# Mutations at the interface of a nanobody and a Shinella toxin

The surface that the binder covers combines the target's N-terminal strand with a helical face, where acidic side chains border a hydrophobic patch. The target is a RelE/ParE family toxin from a type II toxin-antitoxin system of Shinella, and the binder is a nanobody of 126 residues.

Target sequence: MGAFRFTESAETDVDTVISYTMATWGDAQADAYIGGLFHILELISENPSLGRARSELAEGLHSFPYREHLIFYLIHDDAILVVRVLAAKQGLKSSFFKR

Starting nanobody: EVQLQASGGGLVQAGGSLRLSCAASGRISDRSAMAWFRQAPGKEREFVTAILLRYGYASYTDSVKGRFTISRDNAKNTVYLEMNSLKPEDTAVYYCATNPESVGVGSTKESYYDYWGQGTQVTVSS

Modelled complex:
């Protein structure tokens, strides 16, 4: 089992997903969506090469899809650092990852 | 600085139940994880379970899934470990641990956790 951590930006992204899903679909759907997200993060942390390299957006950045979102992360030592969780349909800019 | 106090251990017969508590003093961000490890006599300390304080997401080592449940009470800075269907191989000193400034679920590795409680003894007789 590996480890994962969140930047403050990624934490805000996750909180937004929770709030939106809860307001739109209710508590049960939000719990299921977030539980699945953390399960995917555990899998990625065990084998960080599973994600697609996204060097065009930022050095060392990887992405992995989860339902309606993309998980963006960096690999640090024996853990992953989740930097953003963005809507899959959203246009991507390098500026999203420099902060 | 963070101090952890583990309690609730004792002697039980196989098939019995115990509830462990780990109370934290000092500042722990809800962005942190809290974990339980255990060490049987003559063995290395091993990961049992961890919980993300902010999200309530928990993970378990395979040998305890379905029998142990971790929970948290963030208002009291306390996590609990409900241990059911106890087996003699669960006999160990149980330690709680945290990385109070870390974000995310902790690794199964001891080196991820900066602060450790003194431990509480659980003894399961056959």
């Amino acid at each position: 089992m590996g480890a994962f951590r969140f930047t403050e930006s990624a934490e805000t992204d996750v909180d937004t997903v929770i709030s939106y899903t809860m307001a739109t679909w209710g508590d049960a759907q939000a719990d299921a969506y977030i539980g699945g997200l953390f399960h995917i993060l555990e899998l990625i942390s065990e084998n960080p090469s599973l994600g697609r390299a996204r060097s065009e957006l930022a050095e060392g950045l990887h992405s992995f899809p989860y339902r309606e979102h993309l998980i963006f992360y960096l690999i640090h030592d024996d853990a992953i650092l989740v930097v953003r969780v963005l809507a899959a349909k959203q246009g991507l800019k390098s500026s999203f990852f420099k902060r | 600085e963070v101090q952890l106090q583990a309690s609730g251990g004792g002697l039980v017969q196989a098939g019995g139940s115990l509830r462990l508590s780990c109370a934290a003093s000092g500042r722990i961000s809800d962005r942190s994880a809290m974990a339980w490890f255990r060490q049987a006599p003559g063995k290395e300390r091993e990961f049992v379970t961890a919980i993300l304080l902010r999200y309530g997401y928990a993970s378990y080592t395979d040998s305890v899934k379905g029998r142990f449940t971790i929970s948290r009470d963030n208002a009291k800075n306390t996590v609990y470990l409900e241990m059911n269907s106890l087996k003699p191989e669960d006999t160990a000193v149980y330690y709680c641990a945290t990385n109070p400034e870390s974000v995310g679920v902790g690794s199964t590795k001891e080196s991820y956790y900066d602060y450790w409680g003194q431990g509480t003894q659980v003894t399961v007789s056959s």

Residues are numbered sequentially along each chain, without an antibody numbering scheme. All structures and binding changes described here are computational predictions, not observations.

In the starting complex, the binder's CDR1 and CDR2 loops face mainly the helices, including target Glu11, Asp15, Phe38 and Glu42, while CDR3 lies along the strand bearing target Phe4 and Phe6. Each design is made from, and compared with, the best one so far, called the incumbent.

## G106F and D114A

Both mutations fall in CDR3, where Gly106 grazes target Gly2 and Ala3, and Asp114 makes no lasting contact. The prediction flags the pair as a gain in affinity, and the design becomes the incumbent.

Binder Phe106 rests against target Phe4 and Glu42 and forms a backbone hydrogen bond with Phe4, while binder Ser107 settles on target Ala3. Since binder Ala114 stays clear of the target, the new ring is the likelier cause, although neither mutation is tested alone.

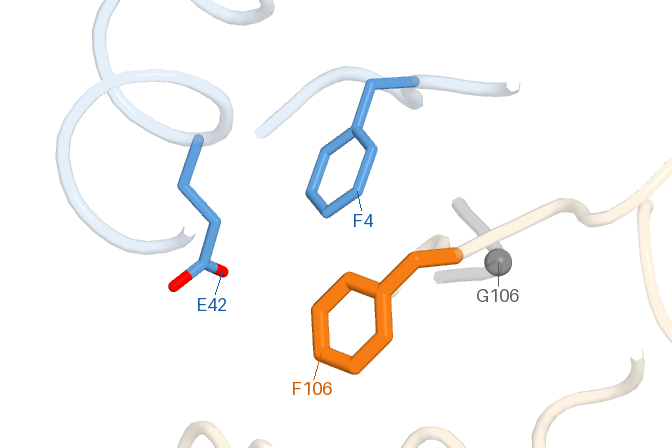
G106F beside target Phe4 and Glu42, with the old residue in gray, the new in orange and the target's in blue. In every panel, a dashed line is a polar contact in that particular model; the text counts only contacts that most of the models share.

## R31T and F106R

Arg31 in CDR1 forms a salt bridge with target Glu11, and binder Phe106 lies on target Phe4 and Glu42. The predicted effect of changing them to threonine and arginine is a far looser hold, so the incumbent stays.

The variant cannot be placed reliably on the target. Removing a charge pair and putting a charge beside an aromatic ring could both contribute.

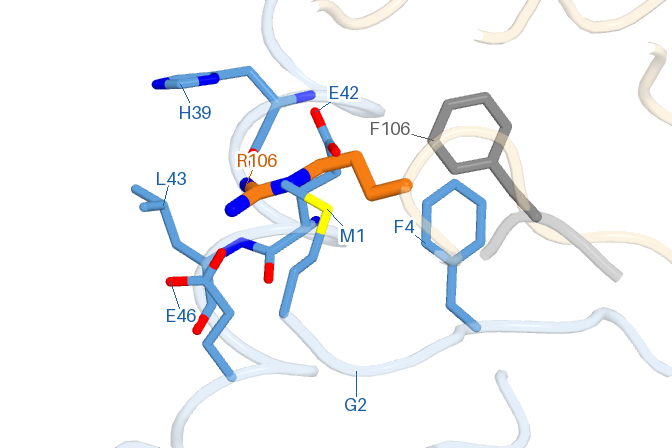
F106R, overlaid on the earlier design's pose, near target Phe4, His39 and Glu42.

## R31K and V103E

Here lysine replaces binder Arg31, the partner of target Glu11, and glutamate replaces Val103 in CDR3, which only brushes target Arg5 and Phe6. In essence, the pair moves predicted binding nowhere, and it is not retained.

Binder Lys31 keeps the salt bridge, and Glu103 finds no stable partner. Either positive side chain appears to serve at position 31.

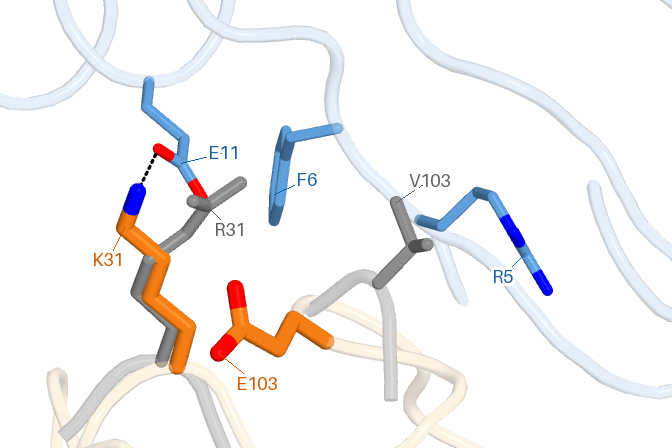
R31K and V103E with target Arg5, Phe6 and Glu11.

## L52D and G104I

Leu52 in CDR2 sits against target Phe4 and Phe38, while Gly104 in CDR3 skims the strand from target Phe4 to Phe6. Set against the incumbent, the double variant is predicted to bind more weakly and is dropped.

Binder Asp52 keeps only target Phe38, Ile104 makes little contact, and Phe106 loses its backbone hydrogen bond. New contacts from binder Arg54 and Tyr55 evidently do not compensate. A short, charged side chain probably suits the aromatic patch poorly, though the isoleucine may also disturb CDR3.

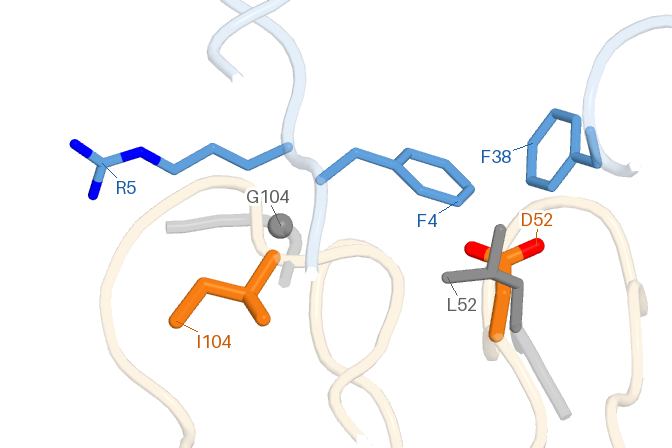
L52D and G104I with target Phe4, Arg5 and Phe38.

## L52V

This design changes only binder Leu52, which spans target Phe4 and Phe38. Once valine is in the sequence, computed affinity is lower, and leucine is kept.

Binder Val52 reaches target Phe38 but not Phe4, and added contacts from binder Arg54 and Tyr55 again fall short. Hydrophobic character alone seems insufficient, since valine and aspartate both lack leucine's nonpolar reach.

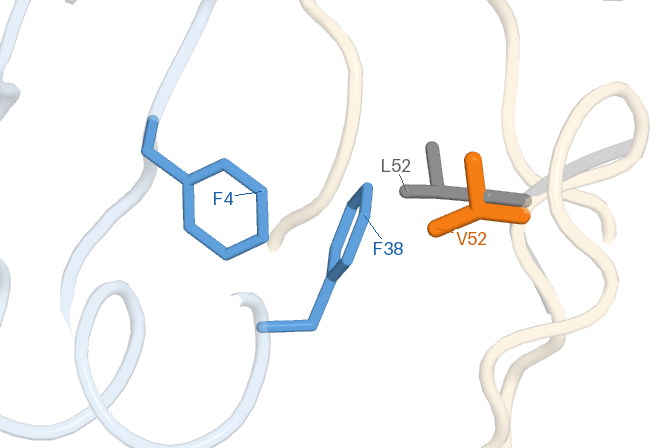
L52V with target Phe4 and Phe38.

## R54H and Y57W

In CDR2, Arg54 forms a salt bridge with target Asp15, and Tyr57 lies across target Gly35, Phe38, His39 and Glu42, hydrogen bonding to the last. After both mutations, the binder shows roughly the predicted affinity of the incumbent, which remains in place.

Binder His54 hydrogen bonds to target Asp15, and Trp57 covers target Phe4, Phe38 and Glu42. Polar contacts elsewhere are both gained and lost. Another large aromatic residue can apparently occupy position 57, at least in this pairing.

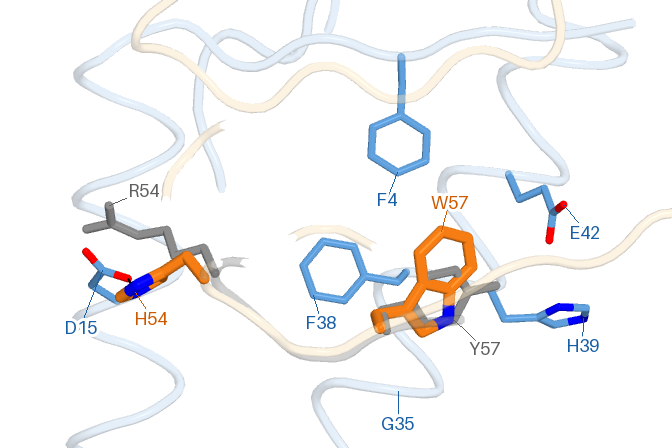
R54H and Y57W with target Phe4, Asp15, Phe38 and Glu42.

## V103S and S107T

Binder Val103 lies at the edge of target Arg5 and Phe6, and binder Ser107 rests on target Ala3. The pair registers as about neutral for predicted affinity and is not carried forward.

Binder Thr107 keeps the alanine contact and Ser103 stays peripheral, while Tyr57 slips off target His39. The tolerance of both serine and glutamate suggests that position 103 contributes little.

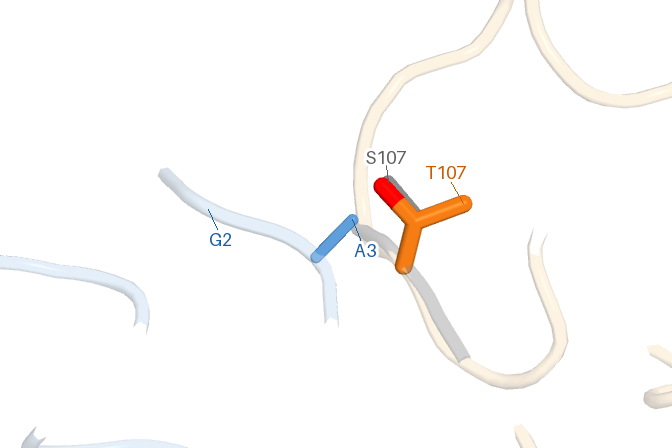
S107T beside target Gly2 and Ala3.

## Y57E

Glutamate replaces binder Tyr57, whose ring covers the helix from target Gly35 to Glu42. The effect on the modelled hold is a severe loosening, and the mutation is discarded.

No dependable structure emerges, but this single change isolates the importance of position 57. The likely costs are lost aromatic packing and a negative charge next to target Glu42.

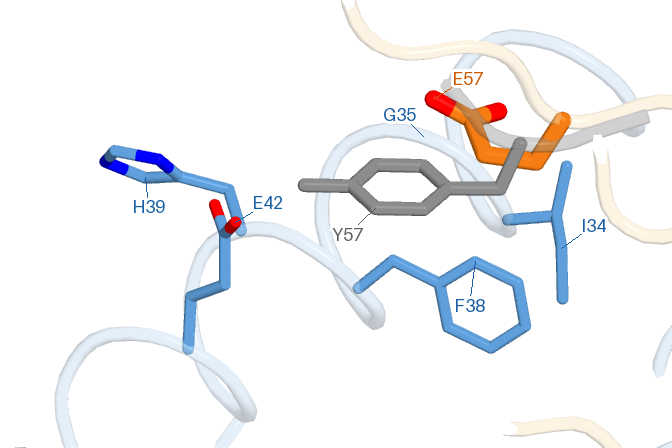
Y57E with target Gly35, Phe38, His39 and Glu42.

## R54G and Y57V

Binder Arg54, paired with target Asp15, becomes glycine, and binder Tyr57, against target Phe38 and its neighbours, becomes valine. Together they push predicted binding sharply downward, leaving the incumbent unchanged.

The binding geometry is uncertain. Valine is presumably too small to cover the helix as a ring does, and glycine offers the aspartate no partner.

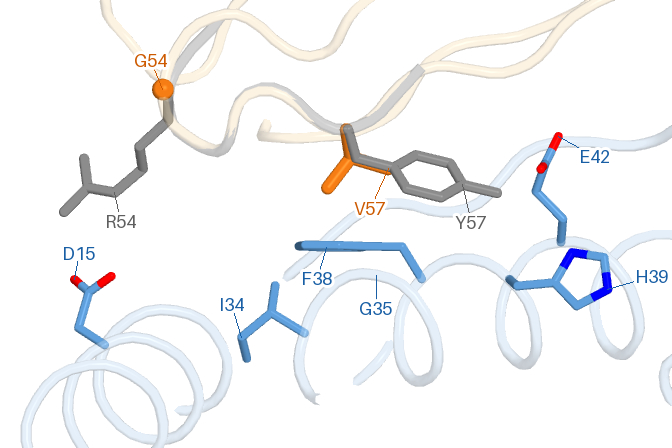
R54G and Y57V, overlaid on the earlier design's pose, with target Asp15, Phe38 and Glu42.

## Y57N and T108N

Asparagine replaces both binder Tyr57, on the helix around target Phe38, and Thr108 in CDR3, which touches target Met1 and hydrogen bonds to its backbone. Compared with the incumbent, this variant is expected to bind much more weakly and is set aside.

Its contacts cannot be assigned with confidence. Loss of the ring would fit the other results at position 57, although a cost from T108N cannot be excluded.

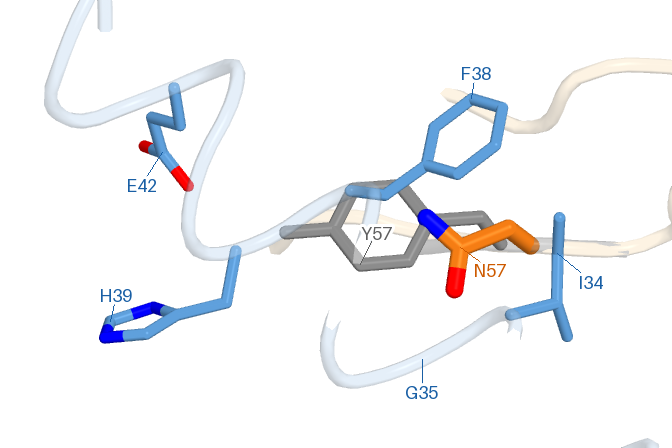
Y57N with target Gly35, Phe38, His39 and Glu42.

## Y55N and F106I

Tyr55 in CDR2 nestles among target Val14, Ile18 and Phe38 and hydrogen bonds to Asp15, while binder Phe106 engages target Phe4 and Glu42. With both mutations in the sequence, predicted affinity is far lower, and neither is kept.

The prediction settles on no trustworthy complex. Removing aromatic rings from the helical face and the strand at once plausibly weakens both parts of the interface.

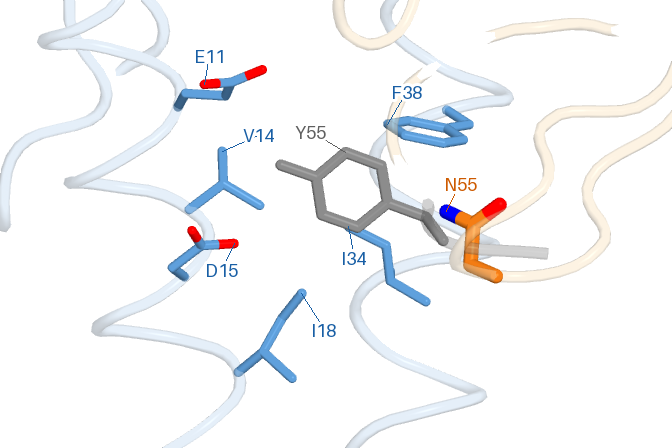
Y55N with target Val14, Asp15, Ile18 and Phe38.

## Y57F and V105N

Y57F removes the hydroxyl from the binder tyrosine that hydrogen bonds to target Glu42, and V105N makes polar a CDR3 residue lying against target Arg5. After these mutations, the binder shows a large predicted loss relative to the incumbent, which stands.

There is no reliable pose to explain this. The hydroxyl may matter, but the tryptophan design managed without it, so the change at binder Val105 could bear much of the cost.

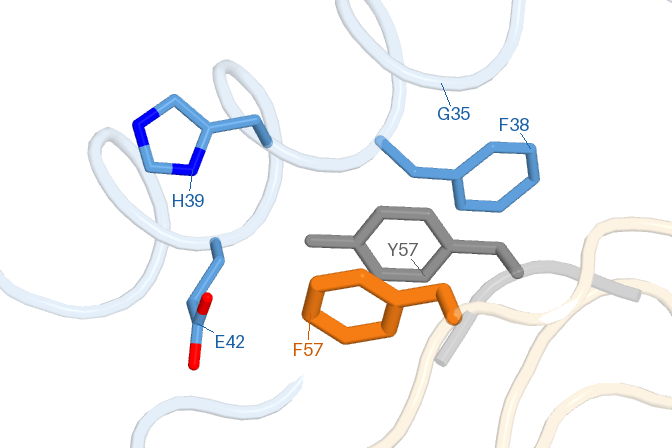
Y57F with target Gly35, Phe38, His39 and Glu42.

## R31T and F106G

Threonine replaces binder Arg31 opposite target Glu11, and binder Phe106, on target Phe4 and Glu42, reverts to glycine. The calculation flags a large loss of affinity, and the design is rejected.

Binder Thr31 still touches the glutamate but forms no salt bridge, and Gly106 gives up both packing and backbone bonding with target Phe4. Hydrogen bonds from binder Tyr55 and Thr108 also disappear. Either mutation could account for part of the decline.

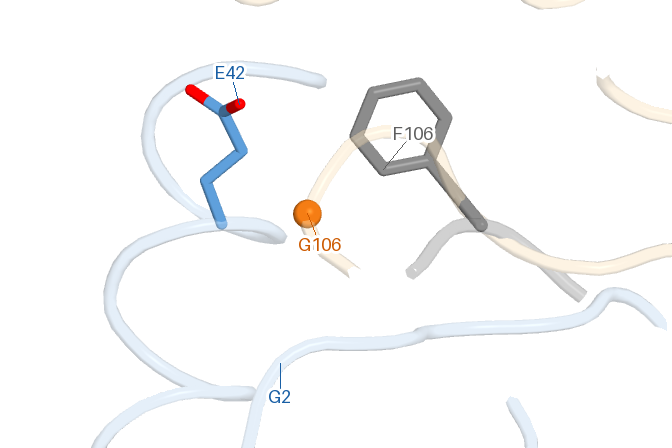
F106G near target Gly2 and Glu42, with the old binder overlaid on the new pose.

## R54K and S107A

Binder Arg54 pairs with target Asp15, and binder Ser107 sits on target Ala3. The predicted effect of changing them to lysine and alanine is a tighter hold, making this design the incumbent.

Binder Lys54 forms salt bridges with both target Glu11 and Asp15. Binder Ala107 keeps its predecessor's contact, though Thr108 loses its hydrogen bond. The gain may reflect a better placed charge, a better nonpolar match at position 107, or both.

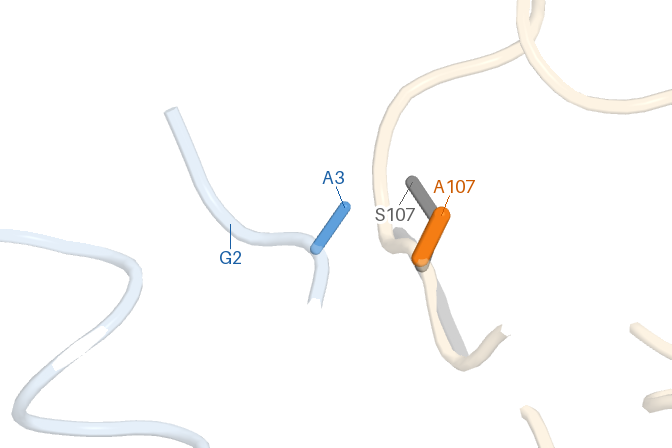
S107A beside target Gly2 and Ala3.

## G104V

Binder Gly104 makes only glancing contact with target Phe4, Arg5 and Phe6. Valine here pushes predicted binding upward, and the design takes over as incumbent.

Binder Val104 presses against target Phe6 and Glu11 and forms a backbone hydrogen bond with Phe6. Valine favors an extended backbone, which may help CDR3 pair with the strand. The similar isoleucine made no such bond earlier, but it came with L52D and in a different background.

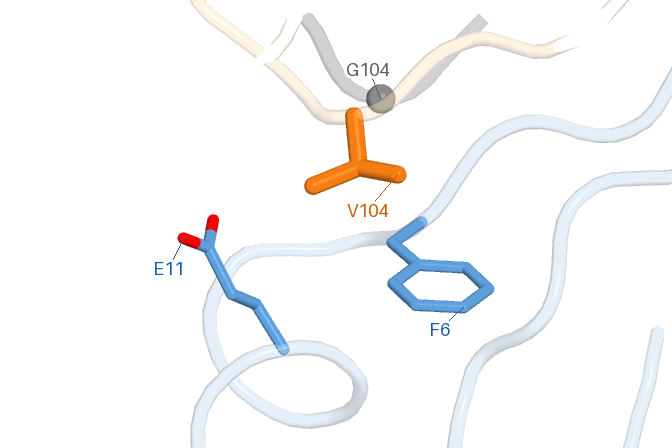
G104V with target Phe6 and Glu11.

## K109G

Lys109 in CDR3 lies against target Met1 and forms a salt bridge with target Asp78. The glycine variant and the incumbent are predicted to bind about equally, so lysine stays.

Binder Gly109 loses the salt bridge and scarcely reaches the methionine. A charge pair on a target loop may be worth little if water competes readily for both partners.

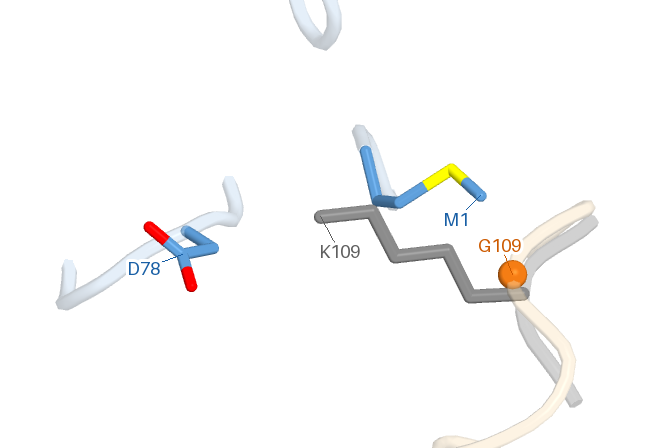
K109G with target Met1 and Asp78.

## Y112F

Tyr112 in CDR3 only brushes target Arg5. Once phenylalanine takes its place, computed affinity is essentially unchanged, and the mutation is not adopted.

Binder Phe112 meets target Ala3, Asp78 and Ala79, and binder Thr108 gains hydrogen bonding to the backbone of target Gly2. The contacts do not explain why these additions bring no benefit.

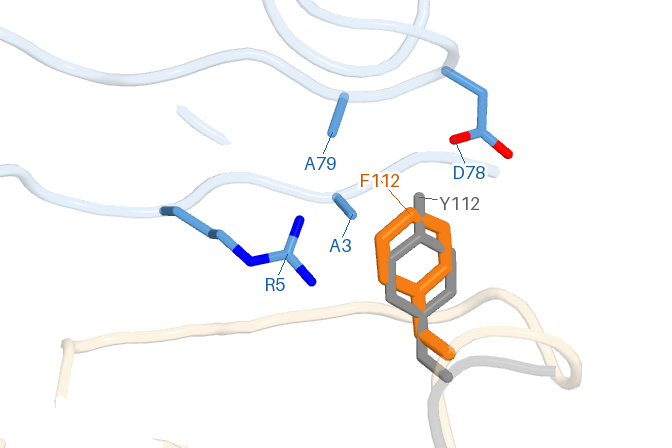
Y112F with target Ala3, Arg5, Asp78 and Ala79.

## R31K and F106G

Binder Arg31, paired with target Glu11, becomes lysine, and binder Phe106, packed and hydrogen bonded against target Phe4, becomes glycine. After both changes, the binder shows far lower predicted affinity than the incumbent, which is retained.

Binder Lys31 preserves the salt bridge, but Gly106 lets go of target Phe4, and binder Val104 loses its packing and backbone bond with target Phe6. Because R31K was tolerated earlier, F106G is the probable cause, suggesting that the ring holds this stretch of CDR3 against the strand.

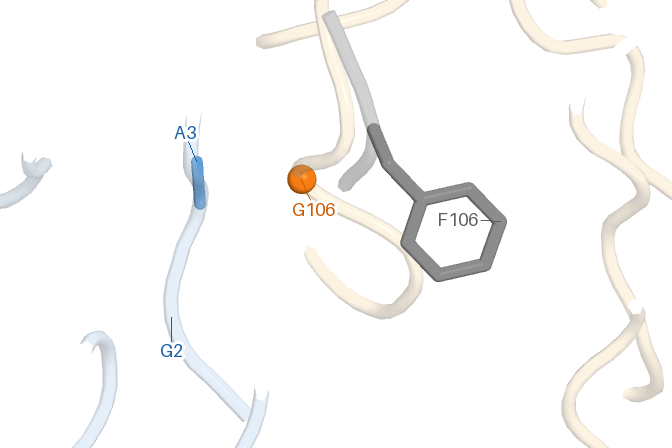
F106G near target Gly2 and Ala3, with the old binder overlaid on the new pose.

## Y55M

Methionine replaces binder Tyr55, which contacts target Val14, Ile18 and Phe38 and hydrogen bonds to Asp15. The prediction signals a large affinity loss, so tyrosine remains.

Binder Met55 retains target Val14 and Phe38 but loses Ile18 and the hydrogen bond, and binder Lys54 parts from target Glu11. The site appears to reward a broad ring with a polar tip, which a flexible nonpolar chain cannot imitate.

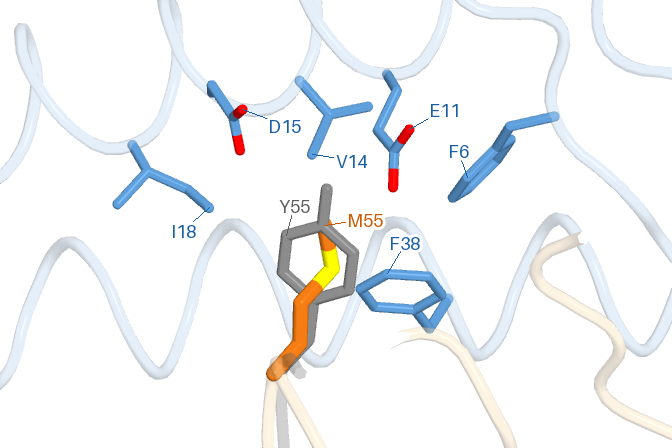
Y55M with target Val14, Asp15, Ile18 and Phe38.

## The resulting nanobody

The best design is the incumbent established by G104V, which also carries R54K, G106F, S107A and D114A. It is predicted to bind far better than the starting nanobody, and its interface is modelled with confidence.

Final nanobody: EVQLQASGGGLVQAGGSLRLSCAASGRISDRSAMAWFRQAPGKEREFVTAILLKYGYASYTDSVKGRFTISRDNAKNTVYLEMNSLKPEDTAVYYCATNPESVVVFATKESYYAYWGQGTQVTVSS

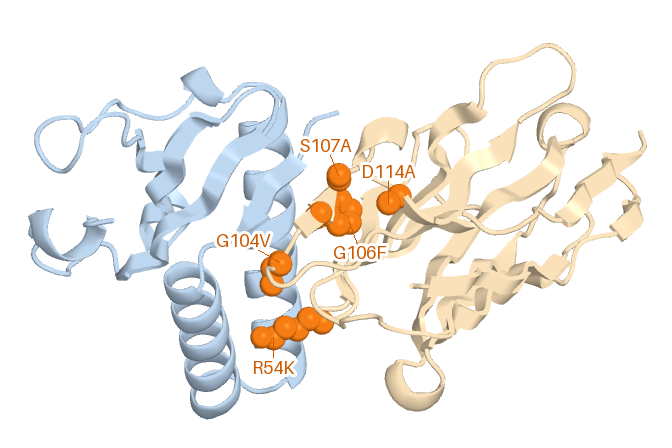
The final complex, with the target in pale blue, the binder in pale orange and side chains that differ from the start as orange spheres.

## What this target asks of a binder

On the helical face, the predictions favor large nonpolar and aromatic side chains in CDR2: leucine at 52 to span target Phe4 and Phe38, tyrosine at 55 to join the hydrophobic patch to target Asp15, and tyrosine, or possibly tryptophan, at 57. Target Glu11 and Asp15 are well matched by arginine or lysine at binder position 31 and by lysine at 54, whose benefit is seen only together with alanine at 107.

Along the strand, they favor a CDR3 that combines backbone pairing with hydrophobic packing, through valine at 104 against target Phe6 and phenylalanine at 106 against target Phe4. Valine at 105 may also be worth keeping, whereas binder positions 103, 109 and 112 tolerate the substitutions tried.

The predictions argue against shortening binder Leu52, placing acidic residues at 52 or 57, and removing the rings at 55, 57 or 106. Contacts near target Asp78 appear to matter much less than the fit around target Phe4, Phe6 and Phe38.